Redesigning a nanobody against C. elegans K02A2.1

The target is K02A2.1, an uncharacterized protein from Caenorhabditis elegans, and the sequence here may be just one domain of it. The site combines a β-strand with the helices and loops around it.

Target sequence: MTSDRNGKLKPRLEAALNALKSVPCVDKQKLGAFGFCIGGLCSLDCARYRFDGIRAVISFHGTLTPIEGIPLELLDDNSIQVHHGDADKHVSKVTVDAFHEEMRARNSDFVFISHGKAMHSFTDPESAGIAPSGVGYDANAEKRSWKATLEFLKEAFA

Starting nanobody (VHH): EVQLVESGGGVVQPGGSLRLSCAASGFNSDANILYWYRQAAGIERELIASIFYEGGTFYVDSVKGRFTISRDNSENTMYLQMNSLRAEDTGLYYCTAAGFEALEFEAIILVLYWGQGTLVTVSS

Predicted complex (target, then binder):
Amino acid sequence: MTSDRNGKLKPRLEAALNALKSVPCVDKQKLGAFGFCIGGLCSLDCARYRFDGIRAVISFHGTLTPIEGIPLELLDDNSIQVHHGDADKHVSKVTVDAFHEEMRARNSDFVFISHGKAMHSFTDPESAGIAPSGVGYDANAEKRSWKATLEFLKEAFA
Amino acid sequence: EVQLVESGGGVVQPGGSLRLSCAASGFNSDANILYWYRQAAGIERELIASIFYEGGTFYVDSVKGRFTISRDNSENTMYLQMNSLRAEDTGLYYCTAAGFEALEFEAIILVLYWGQGTLVTVSS
């Protein structure tokens, strides 16, 4: 799926969003997305593809790998917040640095929060006790990230 | 299918009171947050009050102390008690709900659902 973002992921995300937008009482111009792990990548892609009506996206401990083969148009209609585990070995420093450069090049309104000691899946209590694999729950990081998410969404939809 | 139906609007003199109702139905998950927005002629819709499922409330300064938002979770209904009404309170009042909908690959979409609005006119 991540190897075919343009060919498989994009059309599926568009179809799902279009179905939701077809509901008469839905505000087509004020949509947000958030997700965890691969869902975090999907949420970022909603902003990166500039889908109409997406105003705010939040990614939790997801990969940050850029979409290949698309024009890097400005991200002027949405805001991005990333909750990254600083100890997440699934997302390298090179990948994080590339993400920041992408966001700068696209003039994104973004907030990147690196949670010290937090690993992959730091929001999932079921990941407790498997820290040697680079996956582990962190209650403080979970609480802090959710609080920041709620404030971010309030701003985006106030 | 999600529906939000407002009622209780009307014409009232300055200093008067009105009580708006919003009946919400058809949500796939609990509506955690309900809102009242208002729109005066020629102006963007503005948030005026919100209420959480568990009862927490928020008000903008212009209505604080005059308006009271409440909800009845058993009837899935929200209310706005409007007291000490002023001419500047005239407008179309919308009920709005925040919903969470599944998107692909464990992502979640946050979406706002809007009612059609109920008109409040404050004039002598």
């Amino acid at each position: 799926m991540t190897s075919d973002r343009n060919g498989k992921l994009k059309p599926r995300l568009e179809a799902a969003l279009n179905a939701l937008k077809s509901v008469p009482c839905v505000d087509k111009q004020k949509l947000g997305a958030f997700g965890f792990c691969i869902g975090g990548l999907c949420s970022l892609d909603c902003a990166r593809y500039r889908f109409d009506g997406i105003r705010a996206v939040i990614s939790f401990h997801g990969t940050l790998t850029p979409i290949e083969g698309i024009p890097l148009e400005l991200l002027d209609d949405n805001s991005i917040q990333v909750h990254h585990g600083d100890a997440d070995k699934h997302v390298s420093k090179v990948t994080v640095d590339a993400f920041h450069e992408e966001m700068r090049a696209r003039n994104s309104d973004f907030v990147f929060i690196s949670h010290g000691k937090a690993m992959h899946s730091f929001t999932d209590p079921e990941s407790a006790g498997i820290a040697p694999s680079g996956v582990g729950y962190d209650a403080n990081a979970e609480k802090r990230s959710w609080k920041a998410t709620l404030e971010f969404l309030k701003e985006a939809f106030a | 299918e999600v529906q939000l139906v407002e009622s209780g609007g009307g014409v009232v003199q300055p200093g008067g009171s009105l009580r708006l109702s919003c009946a919400a139905s058809g949500f796939n998950s609990d509506a955690n947050i309900l809102y009242w927005y208002r729109q005066a002629a020629g102006i963007e819709r503005e948030l005026i009050a919100s209420i959480f499922y568990e009862g927490g409330t928020f008000y903008v300064d212009s209505v604080k102390g005059r308006f009271t938002i409440s909800r009845d979770n058993s009837e899935n209904t929200m209310y706005l008690q409007m007291n000490s009404l002023r001419a500047e309170d005239t407008g179309l009042y919308y009920c709005t709900a925040a919903g969470f909908e599944a998107l692909e690959f464990e992502a979640i979409i946050l979406v706002l659902y809007w009612g059609q609005g109920t008109l409040v006119t404050v004039s002598s």

Numbering runs sequentially along each chain and follows no antibody scheme. All structures here are computed, and every verdict on binding comes from those models rather than from measurement.

In the starting model, the binder's CDR3 loop lies along the target strand containing G32 and F34, making backbone hydrogen bonds to it. Its side chains reach target L13, L17 and L20 on one helix and target L153 and F157 on another.

The first trial pairs E106→T with I109→T. Binder E106 only grazes target G35, F36 and G39, while I109 rests against target L17, L20 and A33. Is this pair something I'd regret ordering? Probably; predicted binding gets far worse. The variant cannot be placed on the target with confidence, so there are no new contacts to read. A polar threonine may suit the greasy surroundings of position 109 poorly, but either substitution could be responsible.

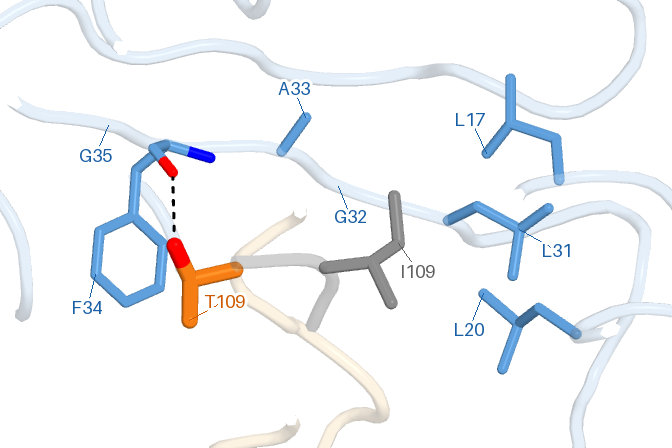
I109→T beside target L17, L20 and A33, with the old side chain gray, the new one orange and the target's residues blue. The close-ups each come from a single predicted structure, whose polar contacts are dashed; some don't hold up in repeat predictions, and the text doesn't count them.

Back on the starting design, binder E101 touches target L20, and binder L103 touches target L13 and L17. Do E101→M and L103→Y together reduce affinity? Yes, predicted affinity falls sharply. Again no reliable complex emerges. Tyrosine may be awkwardly large against this helix, though its effect cannot be separated from the methionine's.

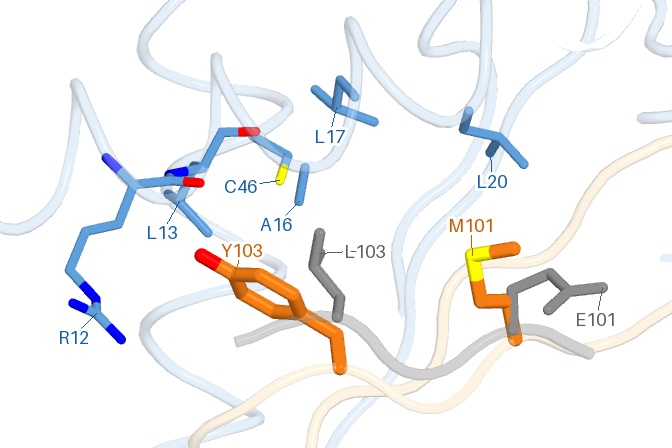
L103→Y and E101→M near target L13, L17 and L20.

The next trial combines L103→Y with I108→A, where the isoleucine lies against target F34 and hydrogen-bonds to its backbone. Is the pair a help, a hindrance or neither? A hindrance, the model says. Binder Y103 keeps target L13 but loses L17, while A108 retains both kinds of contact with target F34. Both variants carrying Y103 fare poorly, which casts suspicion on it, although alanine also offers less surface for packing.

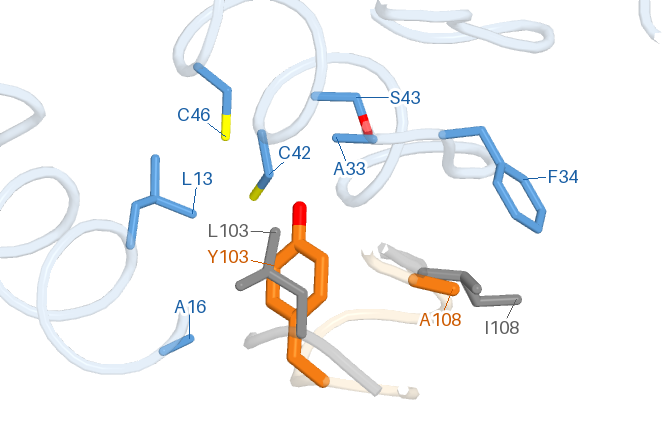
L103→Y and I108→A with target L13, A16 and F34.

Binder L112 sits against target K30 and F157 and makes a backbone hydrogen bond to target D27. What is the net effect of L112→K on the starting design? A large loss in predicted binding, with no trustworthy placement of the binder. This design may depend on leucine's nonpolar packing to hold down the end of CDR3.

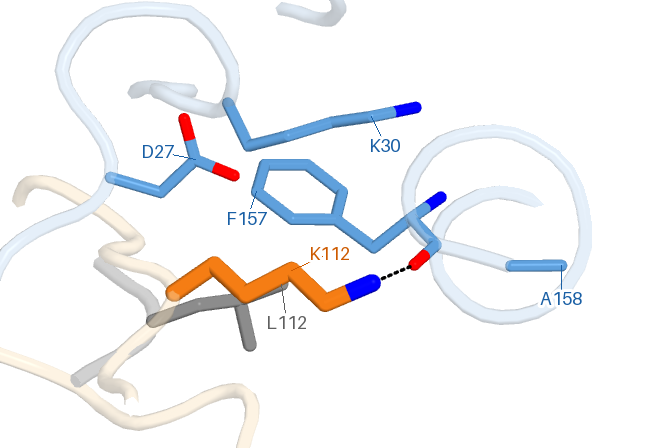
L112→K among target D27, K30, F157 and A158.

Would I regret ordering L112→E, which puts the opposite charge beside target K30 and F157? Probably; computed binding is again far worse. One might expect a salt bridge to that lysine, but the model finds no convincing complex. Since both charges do badly in this setting, losing the leucine is a likelier cause than the sign of the charge. The starting design remains the best design so far.

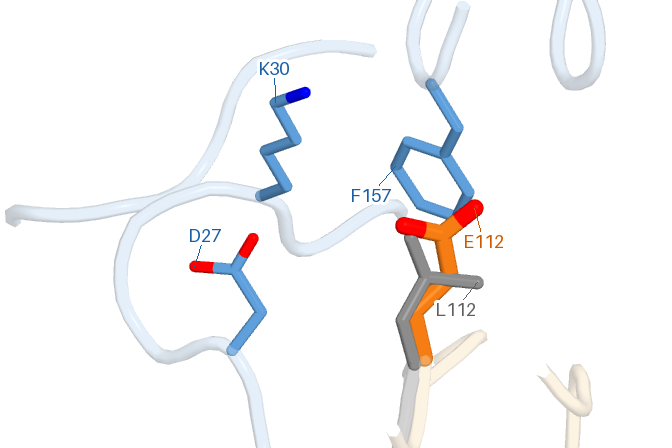
L112→E beside target D27, K30 and F157.

Does I108→Y, replacing the isoleucine that lies on target F34, reduce affinity? No, predicted affinity increases, and the substitution is kept. Binder Y108 preserves the contacts with target F34 and also reaches target F36, which gains a backbone hydrogen bond to binder E106. Covering both aromatic rings plausibly helps the two backbones pair over a longer stretch.

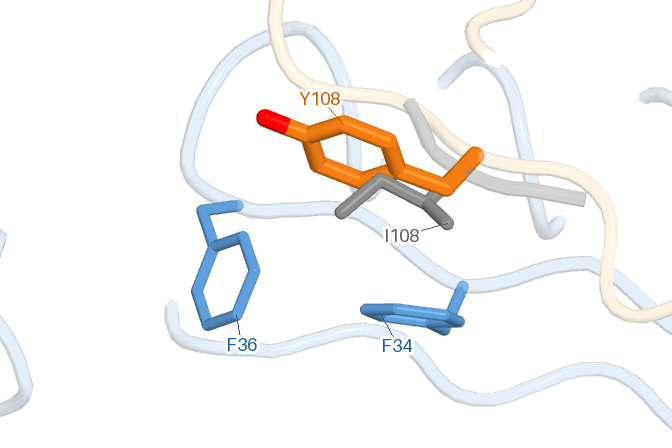
I108→Y with target F34 and F36.

In this new design, binder V111 nestles against target L20 and L31. What is the verdict on V111→Y: help, hindrance or neither? A hindrance to predicted binding. The tyrosine touches target L20 and V26 but not L31, and farther away binder E104 loses its salt bridge to target R12. The ring may be too bulky for this spot and shift the loop.

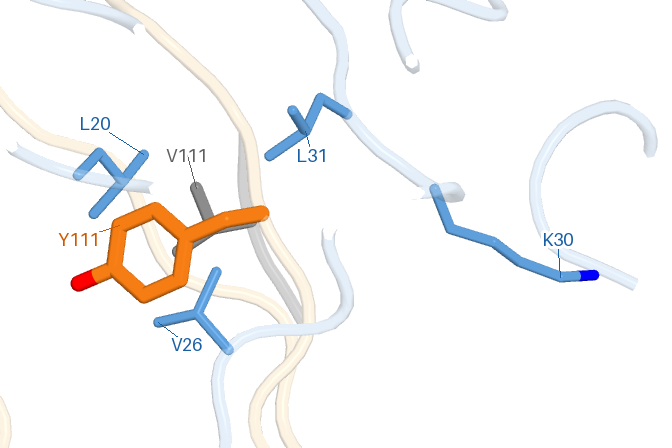
V111→Y among target L20, V26, K30 and L31.

Binder Y113 leans on target C25 and V26, in a loop. What is the net effect of making Y113→L in the best design so far? A slight loss in modelled binding, so tyrosine stays. Leucine reaches the same target residues, while binder L103 and E104 lose touch with target L13. The local contacts do not explain this small difference.

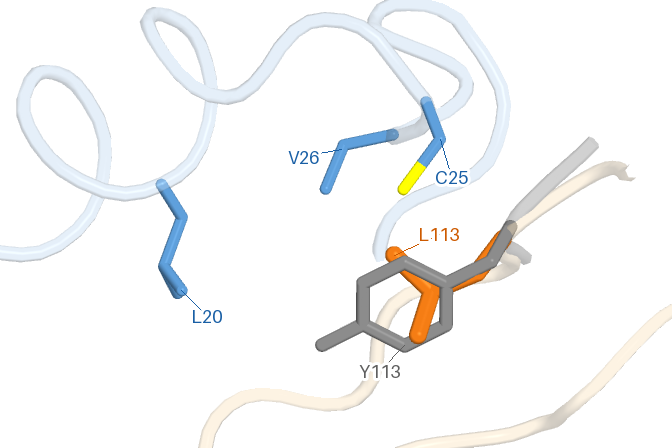
Y113→L near target L20, C25 and V26.

Now take E106→G with L110→I. Binder E106 pairs its backbone with target F36, and L110 pairs with target G32 while packing against G32, L153 and F157. Is this an order I'd regret? No, it improves predicted binding, and both substitutions carry forward. The backbone bonds survive, I110 adds contacts with target A33 and F34, and binder F58 meets target K154. Isoleucine's branched shape favors strands and may fit better here, though the glycine could also contribute.

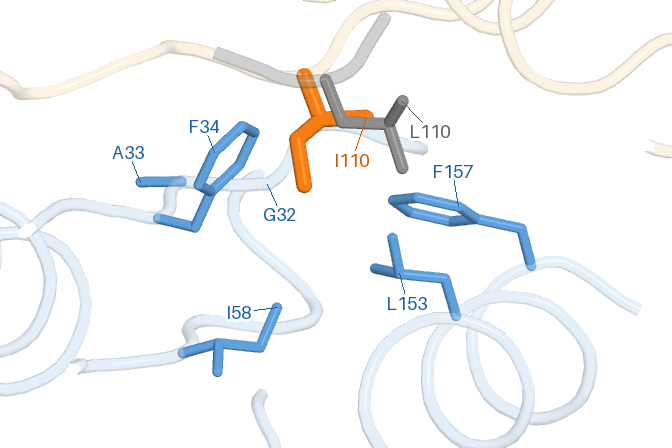
L110→I with target G32, A33, F34, L153 and F157.

Binder F58, in CDR2, now touches target K154, and binder A107 touches target G39. Do F58→D and A107→L reduce affinity? No, computed affinity rises, and the pair joins the best design so far. D58 forms a salt bridge with target K154, while L107 extends to target C42 and S43. Matching a charge and filling space beside a helix are both plausible gains, and this trial cannot divide the credit.

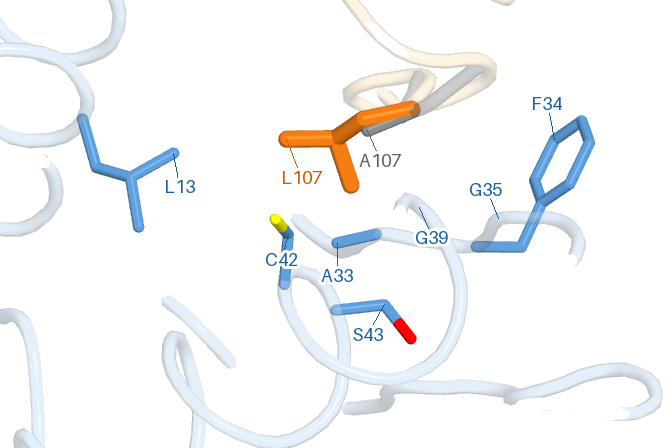
A107→L near target G39, C42 and S43.

Consider F52→W, G106→Y and Y108→I together. Binder F52 contacts target L150 and K154, G106 bonds to the backbone of target F36, and Y108 covers target F34 and F36. A help, a hindrance or neither? Neither, really; predicted binding is about the same, and none is kept. W52 holds target L150 but not K154. Both Y106 and I108 touch target F36, and their backbone bonds persist. The new tyrosine may make up for the one removed.

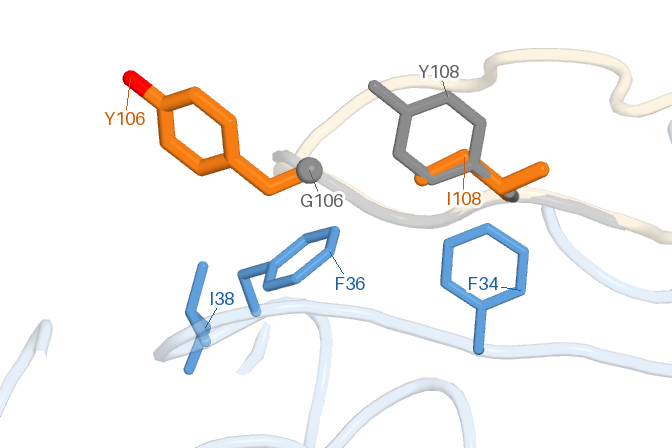
Y108→I and G106→Y beside target F34, F36 and I38.

Binder V111 at this stage contacts target L20 and V26. What is the net effect of V111→A? A net gain in predicted binding, so alanine is adopted. It retains both neighbors, while binder L112 gains a backbone hydrogen bond to target K30 and binder A98 reaches target F157. Taken with the tyrosine result, this suggests that a small side chain lets the backbones settle closer together.

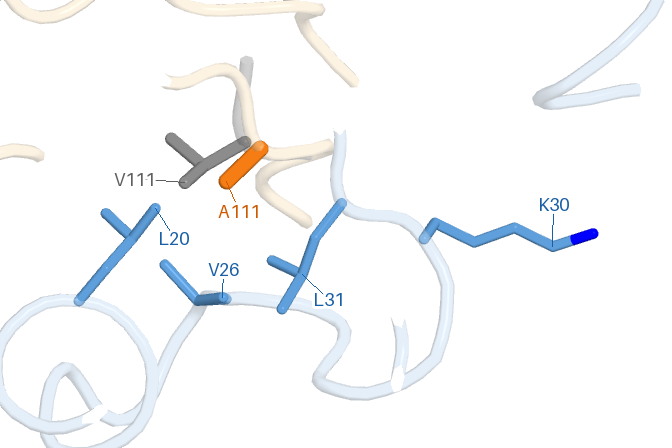
V111→A among target L20, V26, K30 and L31.

Binder F100 lies against target F34, W146 and L153, and binder I109 against target A16, L17 and L20. Would I regret ordering F100→W with I109→P? Not really; modelled binding is essentially unchanged, and the best design so far stands. W100 keeps the same partners, whereas P109 only brushes target L20, G32 and A33. Snug packing at 109 may be dispensable in this design, or the larger ring and added contacts from CDR1 and CDR2 may offset its loss.

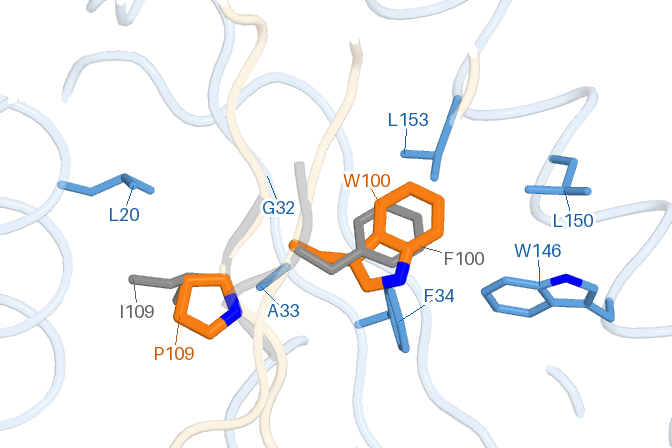
F100→W and I109→P with target L20, F34, W146 and L153.

Another trial changes the same phenylalanine, F100→I, along with I110→H. Binder I110 touches target G32, A33, F34, L153 and F157. Does the pair reduce affinity? Yes, predicted affinity decreases. I100 loses target W146 and L153, and H110 loses target A33 and F34 despite keeping its backbone bond. Binder R45 also comes near the like-charged target K30. A smaller residue at 100 and a more polar one at 110 probably cover this hydrophobic patch less well, though neither is tested alone.

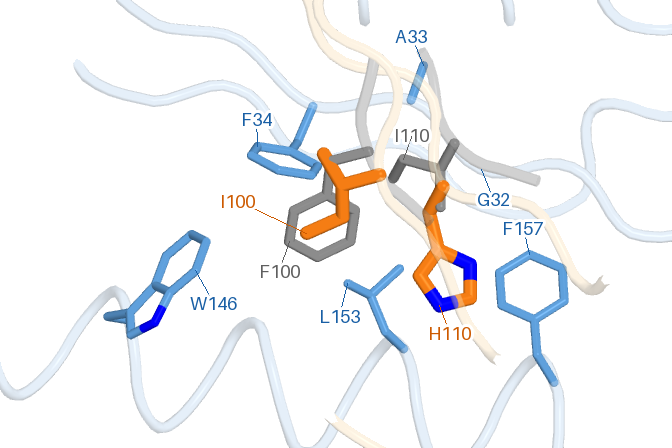
I110→H and F100→I near target A33, F34, W146, L153 and F157.

Next come E54→D, A98→V and L112→K. Binder E54 has no stable contact with the target, A98 touches target F157, and L112 packs against target K30 and F157 while bonding to the backbones of D27 and K30. What is the verdict: help, hindrance or neither? A help to predicted binding, and all three are kept.

D54 still makes no lasting contact, and V98 stays on target F157. K112 preserves leucine's contacts and adds a hydrogen bond to the backbone of target F157, a bond that binder Y37 loses. Binder Y35 now engages target K154 and A158. The same lysine is very damaging in the starting design, so context matters. Perhaps a better anchored loop, or the accompanying valine, lets its long stem pack while its tip finds a partner. That does not show that lysine itself causes the gain.

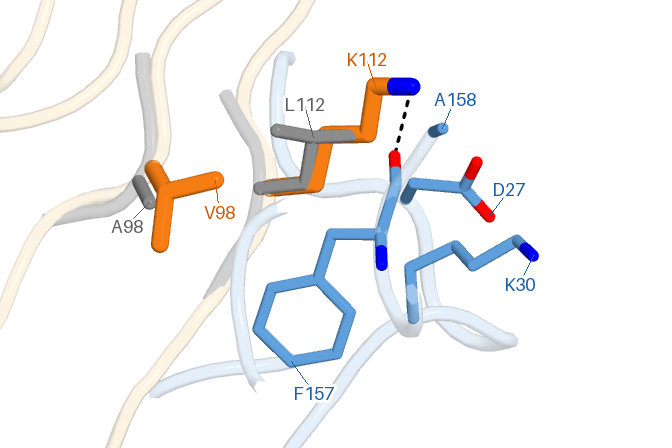
L112→K and A98→V with target D27, K30, F157 and A158.

Binder F52 now rests on target L150, E151 and K154, while binder E101 only skims target L20. What is the net effect of F52→D with E101→L? No appreciable change in computed binding, so neither is adopted. D52 gives up target E151 and forms a salt bridge with K154, while L101 finds no steady partner. Since binder D58 already offers that lysine a negative charge, another may add little.

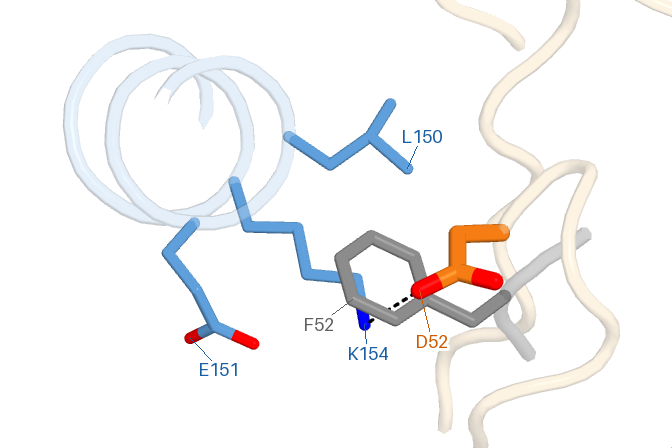
F52→D beside target L150, E151 and K154.

The best design overall carries E54→D, F58→D, A98→V, E106→G, A107→L, I108→Y, L110→I, V111→A and L112→K. Its predicted binding is far better than the starting design's, and its interface is modelled with confidence.

Final sequence: EVQLVESGGGVVQPGGSLRLSCAASGFNSDANILYWYRQAAGIERELIASIFYDGGTDYVDSVKGRFTISRDNSENTMYLQMNSLRAEDTGLYYCTAVGFEALEFGLYIIAKYWGQGTLVTVSS

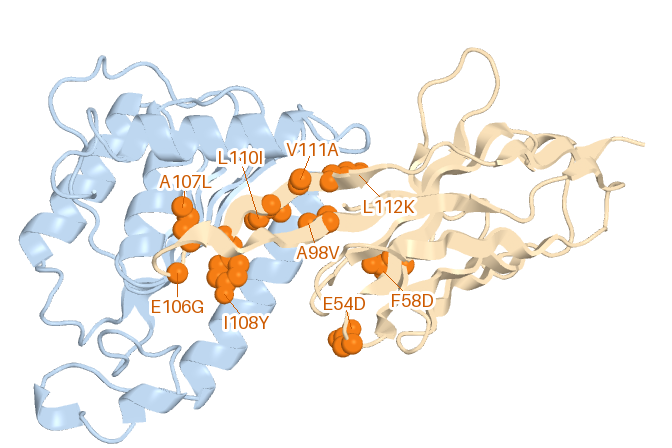
The whole final complex, with the target pale blue, the binder pale orange and the side chains that differ from the start as orange spheres.

The predictions favor a binder whose CDR3, from position 105 to 114, pairs its backbone with target G39, F36, F34, G32, K30, D27 and C25. Around that pairing they favor an aromatic at 100 for target F34, W146 and L153, and a tyrosine at 108, or perhaps 106, for target F36. Position 111 does best small, and tyrosine is slightly preferred to leucine at 113. Isoleucine at 110, leucine at 107 and an aspartate at 58 facing target K154 also belong to the favored design, though each arrives with another substitution.

The predictions argue against bulk at 111 and, less certainly, against tyrosine at 103, threonine at 109, or losing the ring at 100 while making 110 polar. A charge at 112 calls for care: both charges tried are very costly in the starting design, and lysine is accommodated only after the surrounding interface has changed.